Target, the bacterial polymer-forming cytoskeletal protein (possibly a single domain of it): MLMRKDKLKADDIVGMLGNGTTFEGVLKFTGTVRIDGVFTGEVDADGVVIIGDTAKVNAQIHADTIIIHGEMHGEVHADKSLQLKAGGKLFGNVKTSSLVIENGVIFDGHCQMVREERRPLSAVEPLPQVSGNS

Starting minibinder: SERRRRLREAGYRVPVIELEVRDPPAMREAARRILREMRAQQLEREDGVPTITERPVPGGRTVFRLELVAPRRPAAQ

Predicted complex (target, then binder):
């Protein structure tokens, strides 16, 4: 029986693009993927993207959580959290509701923090999507 | 995730990773290598049969998928 571990359990990680790999294209996944090689294109994840310390990525990335140890160019949209780890380099724009930056990070770009609205409580009138499907 | 869990409990195939490449031979070979390595890791980490498919699509592109098939209920064979 496996003991419960941190957020990066073995059964949560679905793959890794290894160092020495060069890939250009669209990557979509659920779960956690680590990129250690050269990636260009788009990433759309329901889960976590980890940019390893040997990685060079030029992409638009949208995920729940994005963790950057390596070099990243382009736009980053992390719905839950963006974490820039020591040694990480990010060149480009960021949109996230939570940003964690460690010492030794190079960030050159614009960061748009999305703040929670003031208690949008149940007061929000749902929207009128009167199904315009007719 | 919960969505993946619910689909597995219902017997559906759940795509884990999808790669779409424009179709130079080197990128197709890179995609195959990436998914084969990931498939090997999945066999060691999860119950289930990871399956790789590749499907050419118009415009010189190819879609590669790695799916995890949850254990299905025994069929009456």
């Amino acid at each position: 029986m496996l003991m419960r571990k941190d957020k990066l359990k073995a059964d949560d990680i679905v793959g890794m693009l290894g160092n020495g790999t060069t890939f250009e294209g669209v990557l979509k996944f659920t779960g956690t993927v680590r990129i250690d090689g050269v990636f260009t294109g788009e990433v759309d994840a329901d889960g976590v993207v980890i940019i390893g310390d040997t990685a060079k990525v030029n992409a638009q990335i949208h995920a729940d959580t994005i963790i950057i140890h390596g070099e990243m160019h382009g736009e980053v949209h992390a719905d839950k959290s963006l974490q820039l780890k020591a040694g990480g380099k990010l060149f480009g724009n960021v949109k996230t509701s939570s940003l964690v930056i460690e010492n030794g990070v190079i960030f050159d770009g614009h960061c748009q923090m999305v703040r929670e609205e003031r208690r949008p409580l149940s007061a929000v009138e749902p929207l009128p999507q009167v199904s315009g499907n007719s | 995730s919960e969505r993946r869990r619910r689909l597995r409990e219902a017997g559906y195939r759940v795509p884990v990773i999808e790669l779409e490449v424009r179709d130079p031979p080197a990128m197709r070979e890179a995609a195959r290598r990436i998914l084969r390595e990931m498939r090997a890791q999945q066999l060691e980490r999860e119950d289930g049969v990871p399956t790789i498919t590749e499907r050419p699509v118009p415009g010189g592109r190819t879609v590669f998928r790695l799916e995890l098939v949850a254990p299905r209920r025994p069929a009456a064979q």

All structures and binding outcomes here were predicted by computation, and none was measured.

## Mutant 1: Ala31 and Met38

The binder's Ala31→Leu/Met38→Asp mutant was predicted to bind far less strongly than the starting design, which remained the baseline. In binder helix 2, Ala31 had grazed target Phe23, and Met38 had rested on target Gly15 and Met16. The mutant could not be placed reliably. Burying a charge or crowding the helix could each have been responsible.

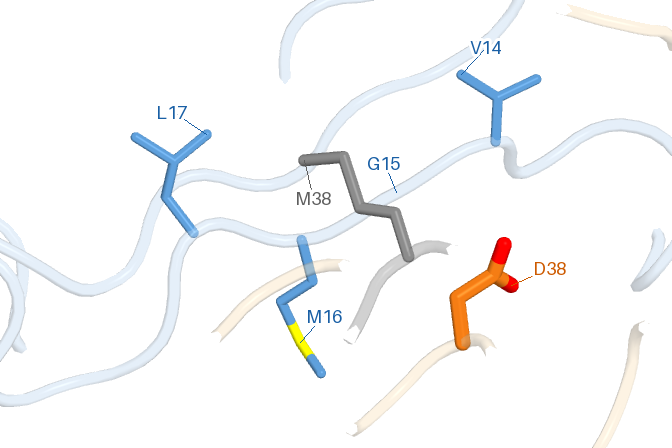
Met38→Asp is overlaid on the earlier pose near target Val14, Gly15, Met16 and Leu17, with the old side chain gray, the new one orange and target residues blue. Here and below, any dashes link polar atoms that lie close in one sampled model; the description keeps to bonds found in a majority of the models.

## Mutant 2: Glu18 and Leu19

With Glu18→Asp/Leu19→Phe, the modelled binder held the target less tightly, and the pair was dropped. In binder strand 1, Glu18 had paired its backbone with target Lys28, while Leu19 lay against target Phe23 and Leu27. No dependable pose emerged. Aspartate generally suits strands poorly, and phenylalanine may have been too bulky for the leucine's space.

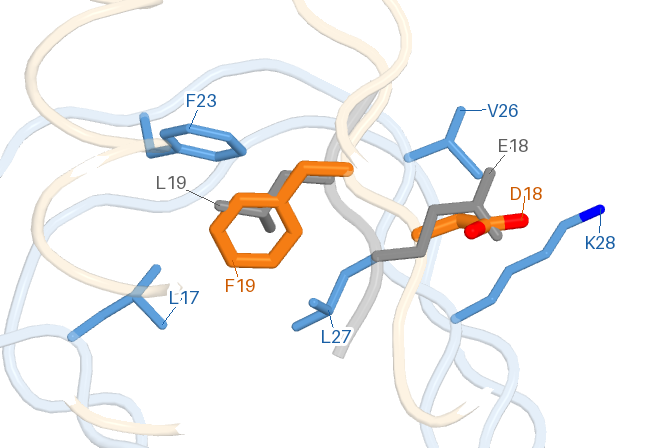
Glu18→Asp/Leu19→Phe is shown with target Leu17, Phe23, Val26, Leu27 and Lys28.

## Mutant 3: Glu20 and Gln42

In the Glu20→Tyr/Gln42→Leu mutant, predicted binding was weaker than in the baseline, which stood. Binder Glu20, in strand 1, had lain against target Val26 and hydrogen-bonded to its backbone. Binder Gln42, in helix 2, had only brushed target Ile13 and Val14. The mutant's placement was uncertain, so contacts could not explain the loss.

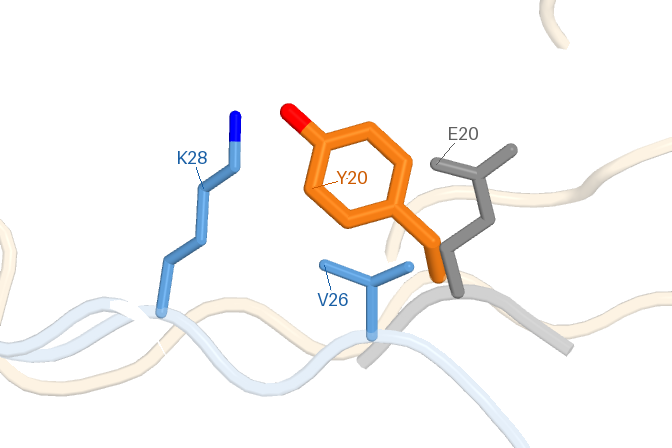
Glu20→Tyr is shown with target Val26 and Lys28.

## Mutant 4: Gln41 and Glu46

Gln41→Phe/Glu46→Tyr greatly enhanced predicted affinity and became the baseline. In binder helix 2, Gln41 had scarcely reached target Gly15, whereas Phe41 settled against target Ile13, Val14 and Met16. The binder's loop residue Glu46 had lacked a steady partner, but Tyr46 met target Leu8 and Asp12 and hydrogen-bonded to the backbone of target Ile13.

The pose shifted, bringing binder Pro15 against target Leu8 and Val14 and giving the binder's Val16 backbone a further hydrogen bond to target Thr30. The rings probably buried nonpolar surface that the polar side chains had left unused, although their contributions could not be separated.

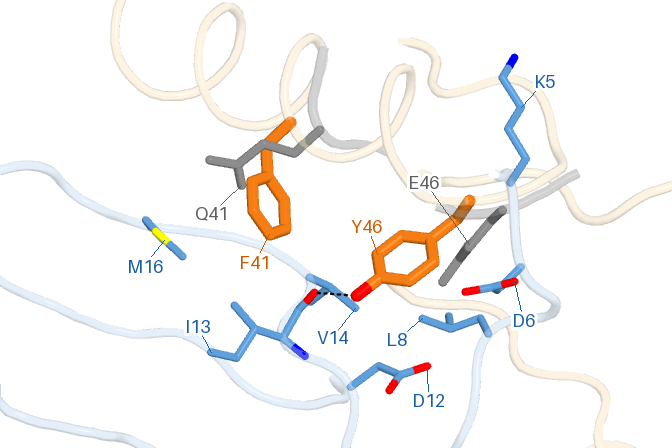
Gln41→Phe/Glu46→Tyr is shown with target Leu8, Asp12, Ile13, Val14 and Met16.

## Mutant 5: Ile17 and Glu44

Modelling suggested that Ile17→Tyr/Glu44→Trp loosened binding sharply, and neither change was kept. Binder Ile17, in strand 1, had nestled among target Val14, Phe29 and Val33, while Glu44 in helix 2 had skimmed target Lys5. No trustworthy pose was found. A large ring with a hydroxyl plausibly misfitted the isoleucine's hydrophobic site, though the tryptophan may also have cost something.

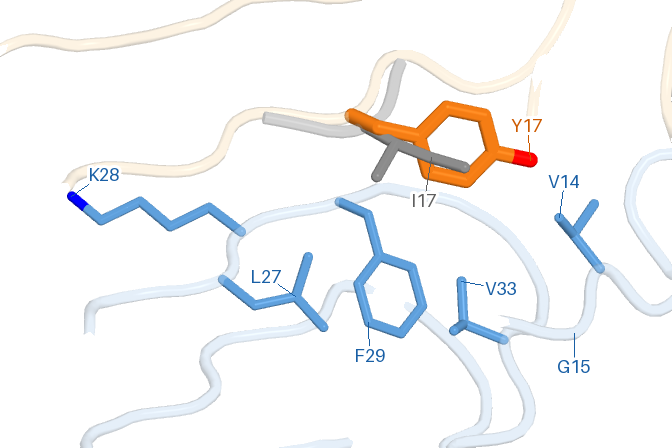
Ile17→Tyr is shown with target Val14, Leu27, Phe29 and Val33.

## Mutant 6: Val16 and Asp47

Next came Val16→Asp/Asp47→Glu, which worsened predicted binding and was set aside. In binder strand 1, Asp16 still paired with the backbone of target Thr30 but lost the additional hydrogen bond to that residue. The binder's loop residue Glu47 kept the contact with target Lys5 and the backbone bond to target Asp6, and now also leaned on Asp6. Binder Pro15 left target Val14, while binder Leu68 reached target Leu8. Losing a strand-favoring valine may have unsettled the pairing.

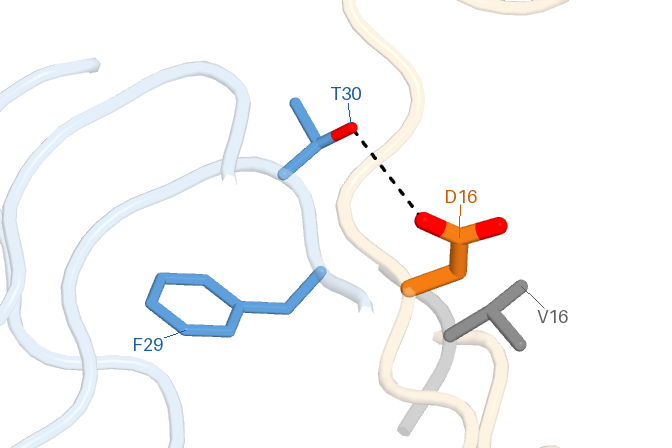
Val16→Asp is shown with target Phe29 and Thr30.

## Mutant 7: Phe41 and Glu44

The Phe41→Asp/Glu44→Tyr mutant was predicted to bind much less strongly, so the baseline held. In binder helix 2, Asp41 gave up the ring's contacts with target Ile13, Val14 and Met16, and Tyr44 lost the glutamate's faint touch on target Lys5. The pose moved, and losses elsewhere included binder Gln42's hydrogen bond to target Val14. The likeliest cause was that a short, charged side chain could not cover the hydrophobic patch.

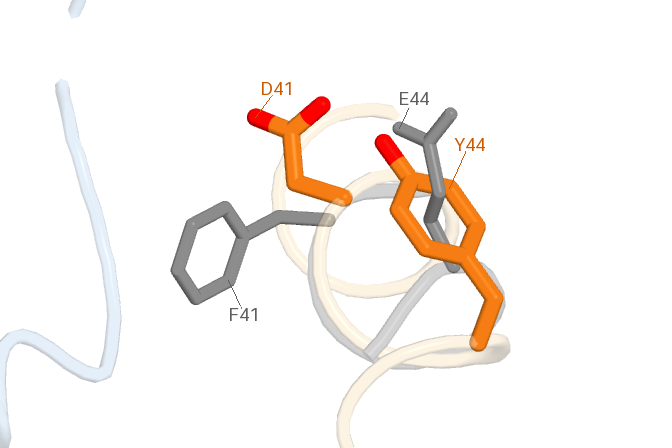
Phe41→Asp/Glu44→Tyr is shown with the old binder laid onto the new pose and no target residue near enough to draw.

## Mutant 8: Ala10 and Asp47

With Ala10→Tyr/Asp47→Glu, the binder was expected to bind about as tightly, and the baseline stayed. Position 10, in binder helix 1, had no lasting target contact before or after. Binder Glu47 preserved the loop's contact with target Lys5 and backbone bond to target Asp6. Its apparent harmlessness here pointed to Val16→Asp as the liability in mutant 6.

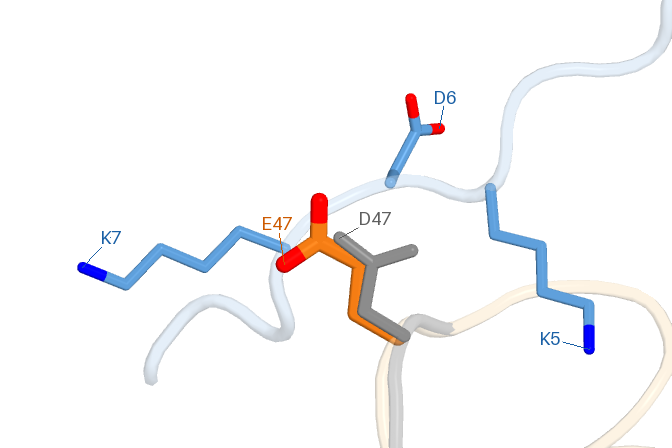
Asp47→Glu is shown with target Lys5, Asp6 and Lys7.

## Mutant 9: Glu20 and Met38

In the Glu20→Ile/Met38→Gly mutant, computed binding was far weaker, and both changes were discarded. Binder Ile20 kept the backbone bond to target Val26 and added packing there. Binder Met38 had covered target Gly15, Met16 and Leu17, but Gly38 only grazed target Val14 and Gly15. Binder Pro15 also lost target Leu8 and Val14. Glycine probably left a cavity and may have destabilized helix 2, though its effect was not isolated.

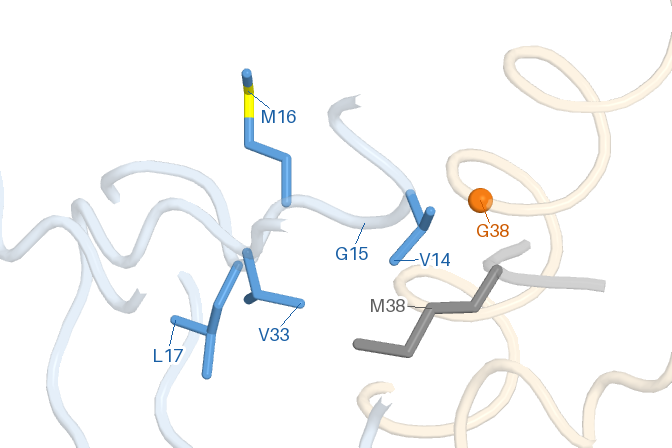
Met38→Gly is shown with target Val14, Gly15, Met16, Leu17 and Val33.

## Mutant 10: Arg13 and Gln42

Arg13→Ser/Gln42→Arg greatly diminished predicted affinity and was not carried forward. The binder's loop residue Arg13 had lain along target Leu8 and Ala10, whereas serine found no steady partner. Binder Gln42 had hydrogen-bonded to the backbone of target Val14, whereas arginine merely brushed target Ile13. Binder Ile17 also lost target Val14 and Val33. Either the shorter reach at 13 or the missing amide at 42 could have loosened this region.

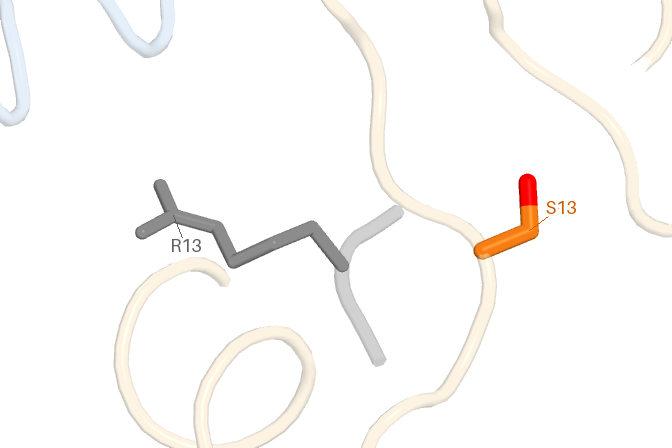
Arg13→Ser is shown with the old binder laid onto the new pose and no target residue within drawing range.

## Mutant 11: Val21 and Tyr46

Modelling suggested that Val21→Asn/Tyr46→Leu loosened binding severely, leaving the baseline in place. Binder Val21, in strand 1, had sat against target Phe23, and binder Tyr46 had engaged target Leu8, Asp12 and the Ile13 backbone. The mutant had no reliable pose. Asparagine was presumably a poorer partner for a nonpolar ring, and leucine lacked tyrosine's reach and hydroxyl.

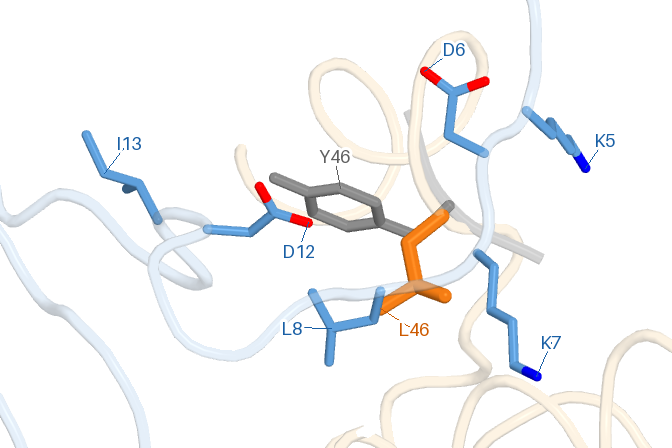
Tyr46→Leu is overlaid on the earlier pose near target Lys5, Asp6, Leu8, Asp12 and Ile13.

## Mutant 12: Val16 and Leu19

Next came Val16→Ala/Leu19→Lys, which made predicted binding far worse and was dropped. Binder Val16 had hydrogen-bonded through its backbone to target Thr30, and binder Leu19 had fitted against target Phe23 and Leu27. The new complex was too uncertain to interpret. Lysine would have brought a charge to a hydrophobic site, and alanine may have weakened the strand.

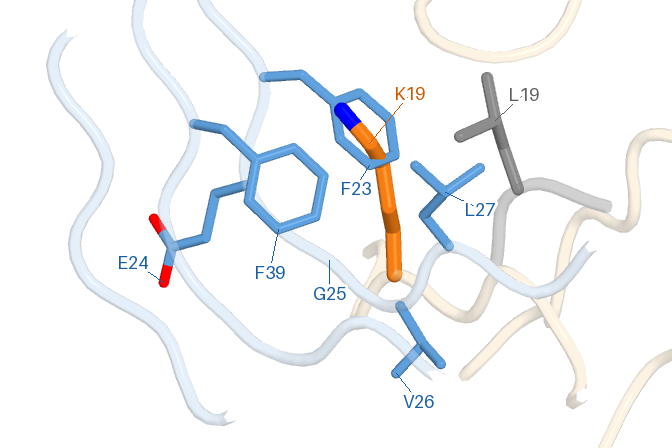
Leu19→Lys is overlaid on the earlier pose near target Phe23, Val26, Leu27 and Phe39.

## Mutant 13: Arg13 and Arg65

The Arg13→Phe/Arg65→Glu mutant was predicted to bind more strongly and became the baseline. Binder Phe13 exchanged the arginine's contacts with target Leu8 and Ala10 for target Val14. Position 65, in binder strand 3, had no steady target contact in either form.

Binder Pro15 lost target Leu8, and binder Leu43 and Arg45 lost backbone hydrogen bonds to target Lys5 and Asp6, respectively. Covering Val14 with a ring may have been worth more than those contacts near the target's N terminus, although an indirect effect of the charge reversal at 65 remained possible.

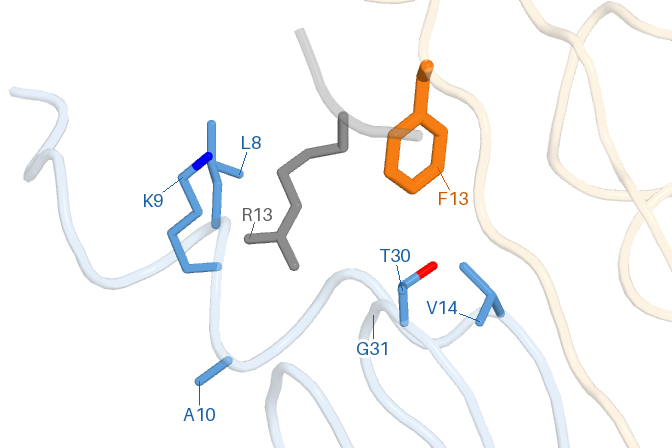
Arg13→Phe is shown with target Leu8, Ala10, Val14 and Thr30.

## Mutant 14: Arg8 and Glu20

With Arg8→Gly/Glu20→Met, the modelled binder bound far less tightly, and the baseline was retained. In binder helix 1, Gly8 lost the arginine's light touch on target Thr30. Binder Met20 kept the backbone bond to target Val26 and added packing there. The pose shifted, restoring the contacts with target Lys5, Asp6 and Leu8 but parting binder Phe13 from target Val14. Glycine may have loosened the helix ahead of Phe13, though methionine could not be cleared.

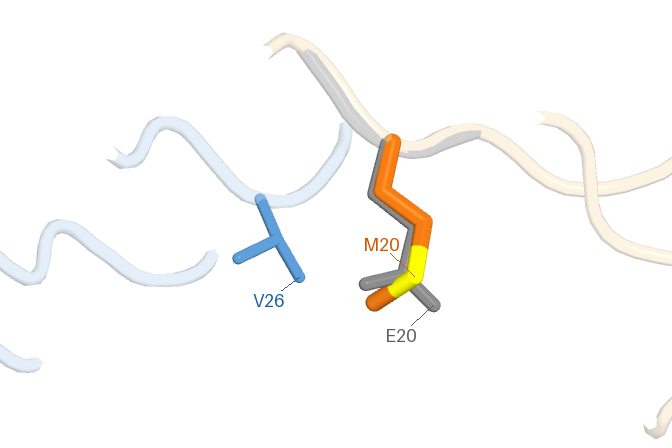
Glu20→Met is shown beside target Val26, with the old binder laid onto the new pose.

## Mutant 15: Glu18 and Arg22

In the Glu18→Arg/Arg22→His mutant, predicted binding was about as strong as in the baseline, which stayed. In binder strand 1, Arg18 kept the backbone pairing with target Lys28 and also lay against it, while position 22 remained without a steady partner. Binder Glu20 gained contact with target Val26 and a salt bridge to target Lys28. These additions brought no evident benefit, perhaps because they were exposed to solvent.

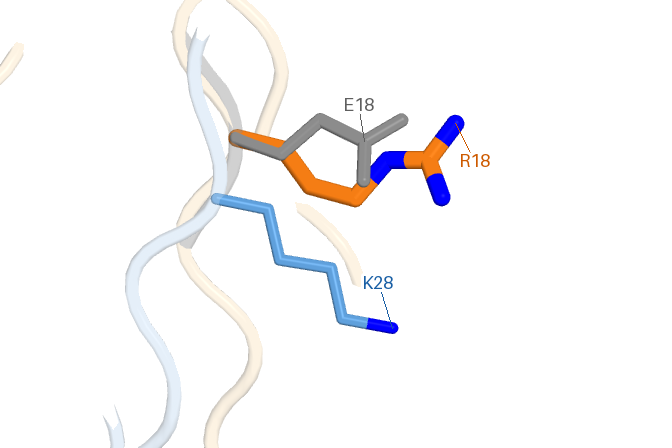
Glu18→Arg is shown with target Lys28.

## Mutant 16: Pro15 and Ile34

Pro15→Met/Ile34→Val diminished predicted affinity and was not kept. The binder's loop residue Met15 reached target Leu8 and Thr30 as well as the proline's partner, Val14. In binder helix 2, Ile34 had pressed on target Leu17, Thr21 and Phe23, but valine only skimmed the latter two. Among other rearrangements, binder Phe13 moved from target Val14 to Ala10, and binder Met27 lost target Phe23. Thinner packing at 34 may have outweighed the wider loop contact.

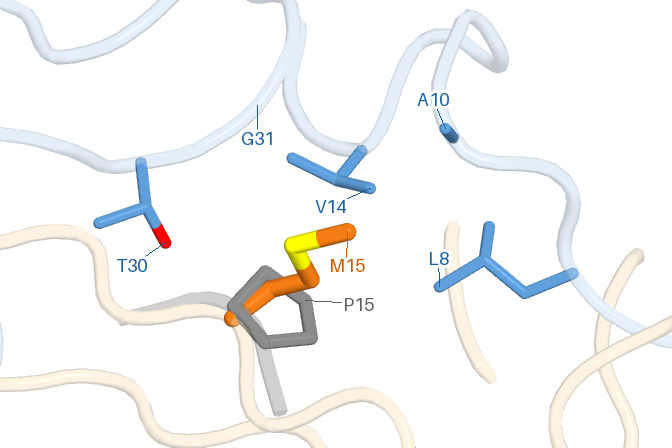
Pro15→Met is shown near target Leu8, Ala10, Val14 and Thr30, with the old binder laid onto the new pose.

## Mutant 17: Glu20 and Ala75

The modelled complex suggested that Glu20→Asp/Ala75→Thr left binding essentially unchanged, and the baseline stood. Binder Asp20 maintained the backbone bond to target Val26 and also rested against it. The binder's loop position 75 had no steady target contact either way. Isoleucine, methionine and aspartate had now all added packing on target Val26 in mutants that were no better, suggesting that this contact offered little.

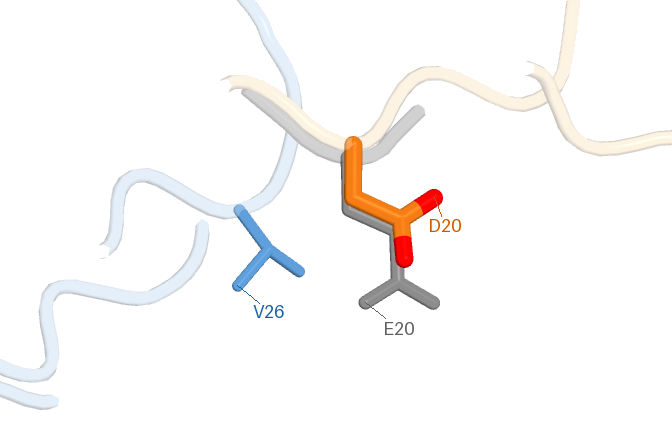
Glu20→Asp is shown with target Val26.

## Mutant 18: Pro24 and Ala30

Next came Pro24→Val/Ala30→Thr, which improved predicted binding and became the baseline. The binder's loop position 24 had no steady target partner before or after. In binder helix 2, Ala30 had brushed target Thr22, and Thr30 lightly touched target Phe23 as well, while binder Met27 lost its contact with that ring. These small differences did not explain the gain or assign it to either change.

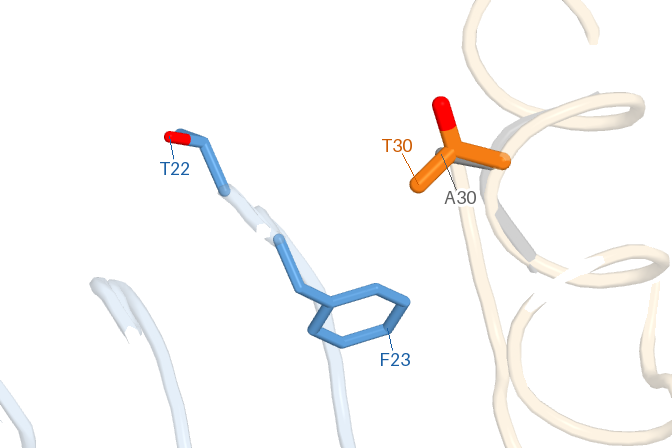
Ala30→Thr is shown with target Thr22 and Phe23.

## Mutant 19: Met38 and Phe41

The Met38→Tyr/Phe41→Tyr mutant was predicted to bind less strongly and was set aside. Binder Tyr38 still covered target Gly15 and Met16 but traded packing on target Leu17 for a hydrogen bond to its backbone. Binder Tyr41 kept target Ile13 and Val14 but lost Met16. Binder Ile17, Arg33 and Tyr46 also lost contacts with target Val33, Thr21 and Val14, respectively. The extra bulk and hydroxyls probably disturbed a close nonpolar fit.

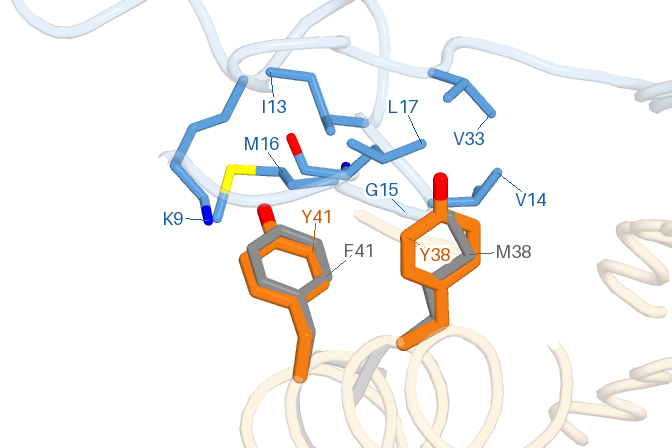
Met38→Tyr/Phe41→Tyr is shown with target Ile13, Val14, Gly15, Met16, Leu17 and Val33.

## The resulting design

The best design overall was mutant 18, which carried Gln41→Phe/Glu46→Tyr, Arg13→Phe/Arg65→Glu and Pro24→Val/Ala30→Thr. Its interface was modelled with confidence, and its predicted binding was far better than that of the starting design.

Final sequence: SERRRRLREAGYFVPVIELEVRDVPAMRETARRILREMRAFQLERYDGVPTITERPVPGGRTVFELELVAPRRPAAQ

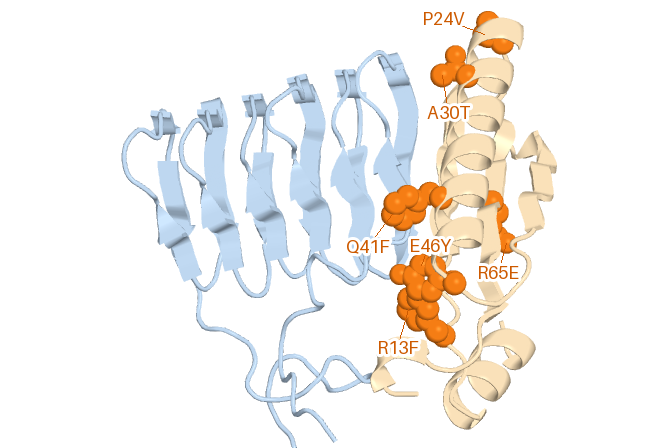
The whole final complex is shown with the target pale blue, the binder pale orange and the side chains that differ from the start as orange spheres.

## What the predictions favored

The predictions favored a binder strand paired with the target's, with binder positions 16, 18 and 20 bonded through the backbone to target Thr30, Lys28 and Val26. Valine seemed to suit 16, while arginine at 18 and aspartate at 20 were tolerated. The alternating positions carried aliphatic side chains: Ile17 against target Val14, Phe29 and Val33, Leu19 against target Phe23 and Leu27, and Val21 against target Phe23.

Alongside, they favored a hydrophobic face on binder helix 2, with Ile34 on target Leu17, Thr21 and Phe23, and Met38 across target Gly15 to Leu17. The binder's aromatic Phe13, Phe41 and Tyr46 gathered around target Val14, and the largest gain came when the latter two arrived together. Polar contacts completed the interface: binder Gln42 and Tyr46 hydrogen-bonded to the target backbone at Val14 and Ile13, binder Arg33 to target Thr21, and binder Arg73 formed a salt bridge with target Asp12.

Because changes came in pairs, warnings about single positions remained inferences. The predictions disfavored mutants with charges at binder positions 16, 19, 38 or 41, rings at 17, 19 or 38, smaller side chains at 34 or 46, replacement of Gln42, or glycine in the helices. They gave no reason to pursue contacts with target Lys5, Asp6 or Leu8 at the expense of the paired strand or the hydrophobic packing around target Val14 and Phe23.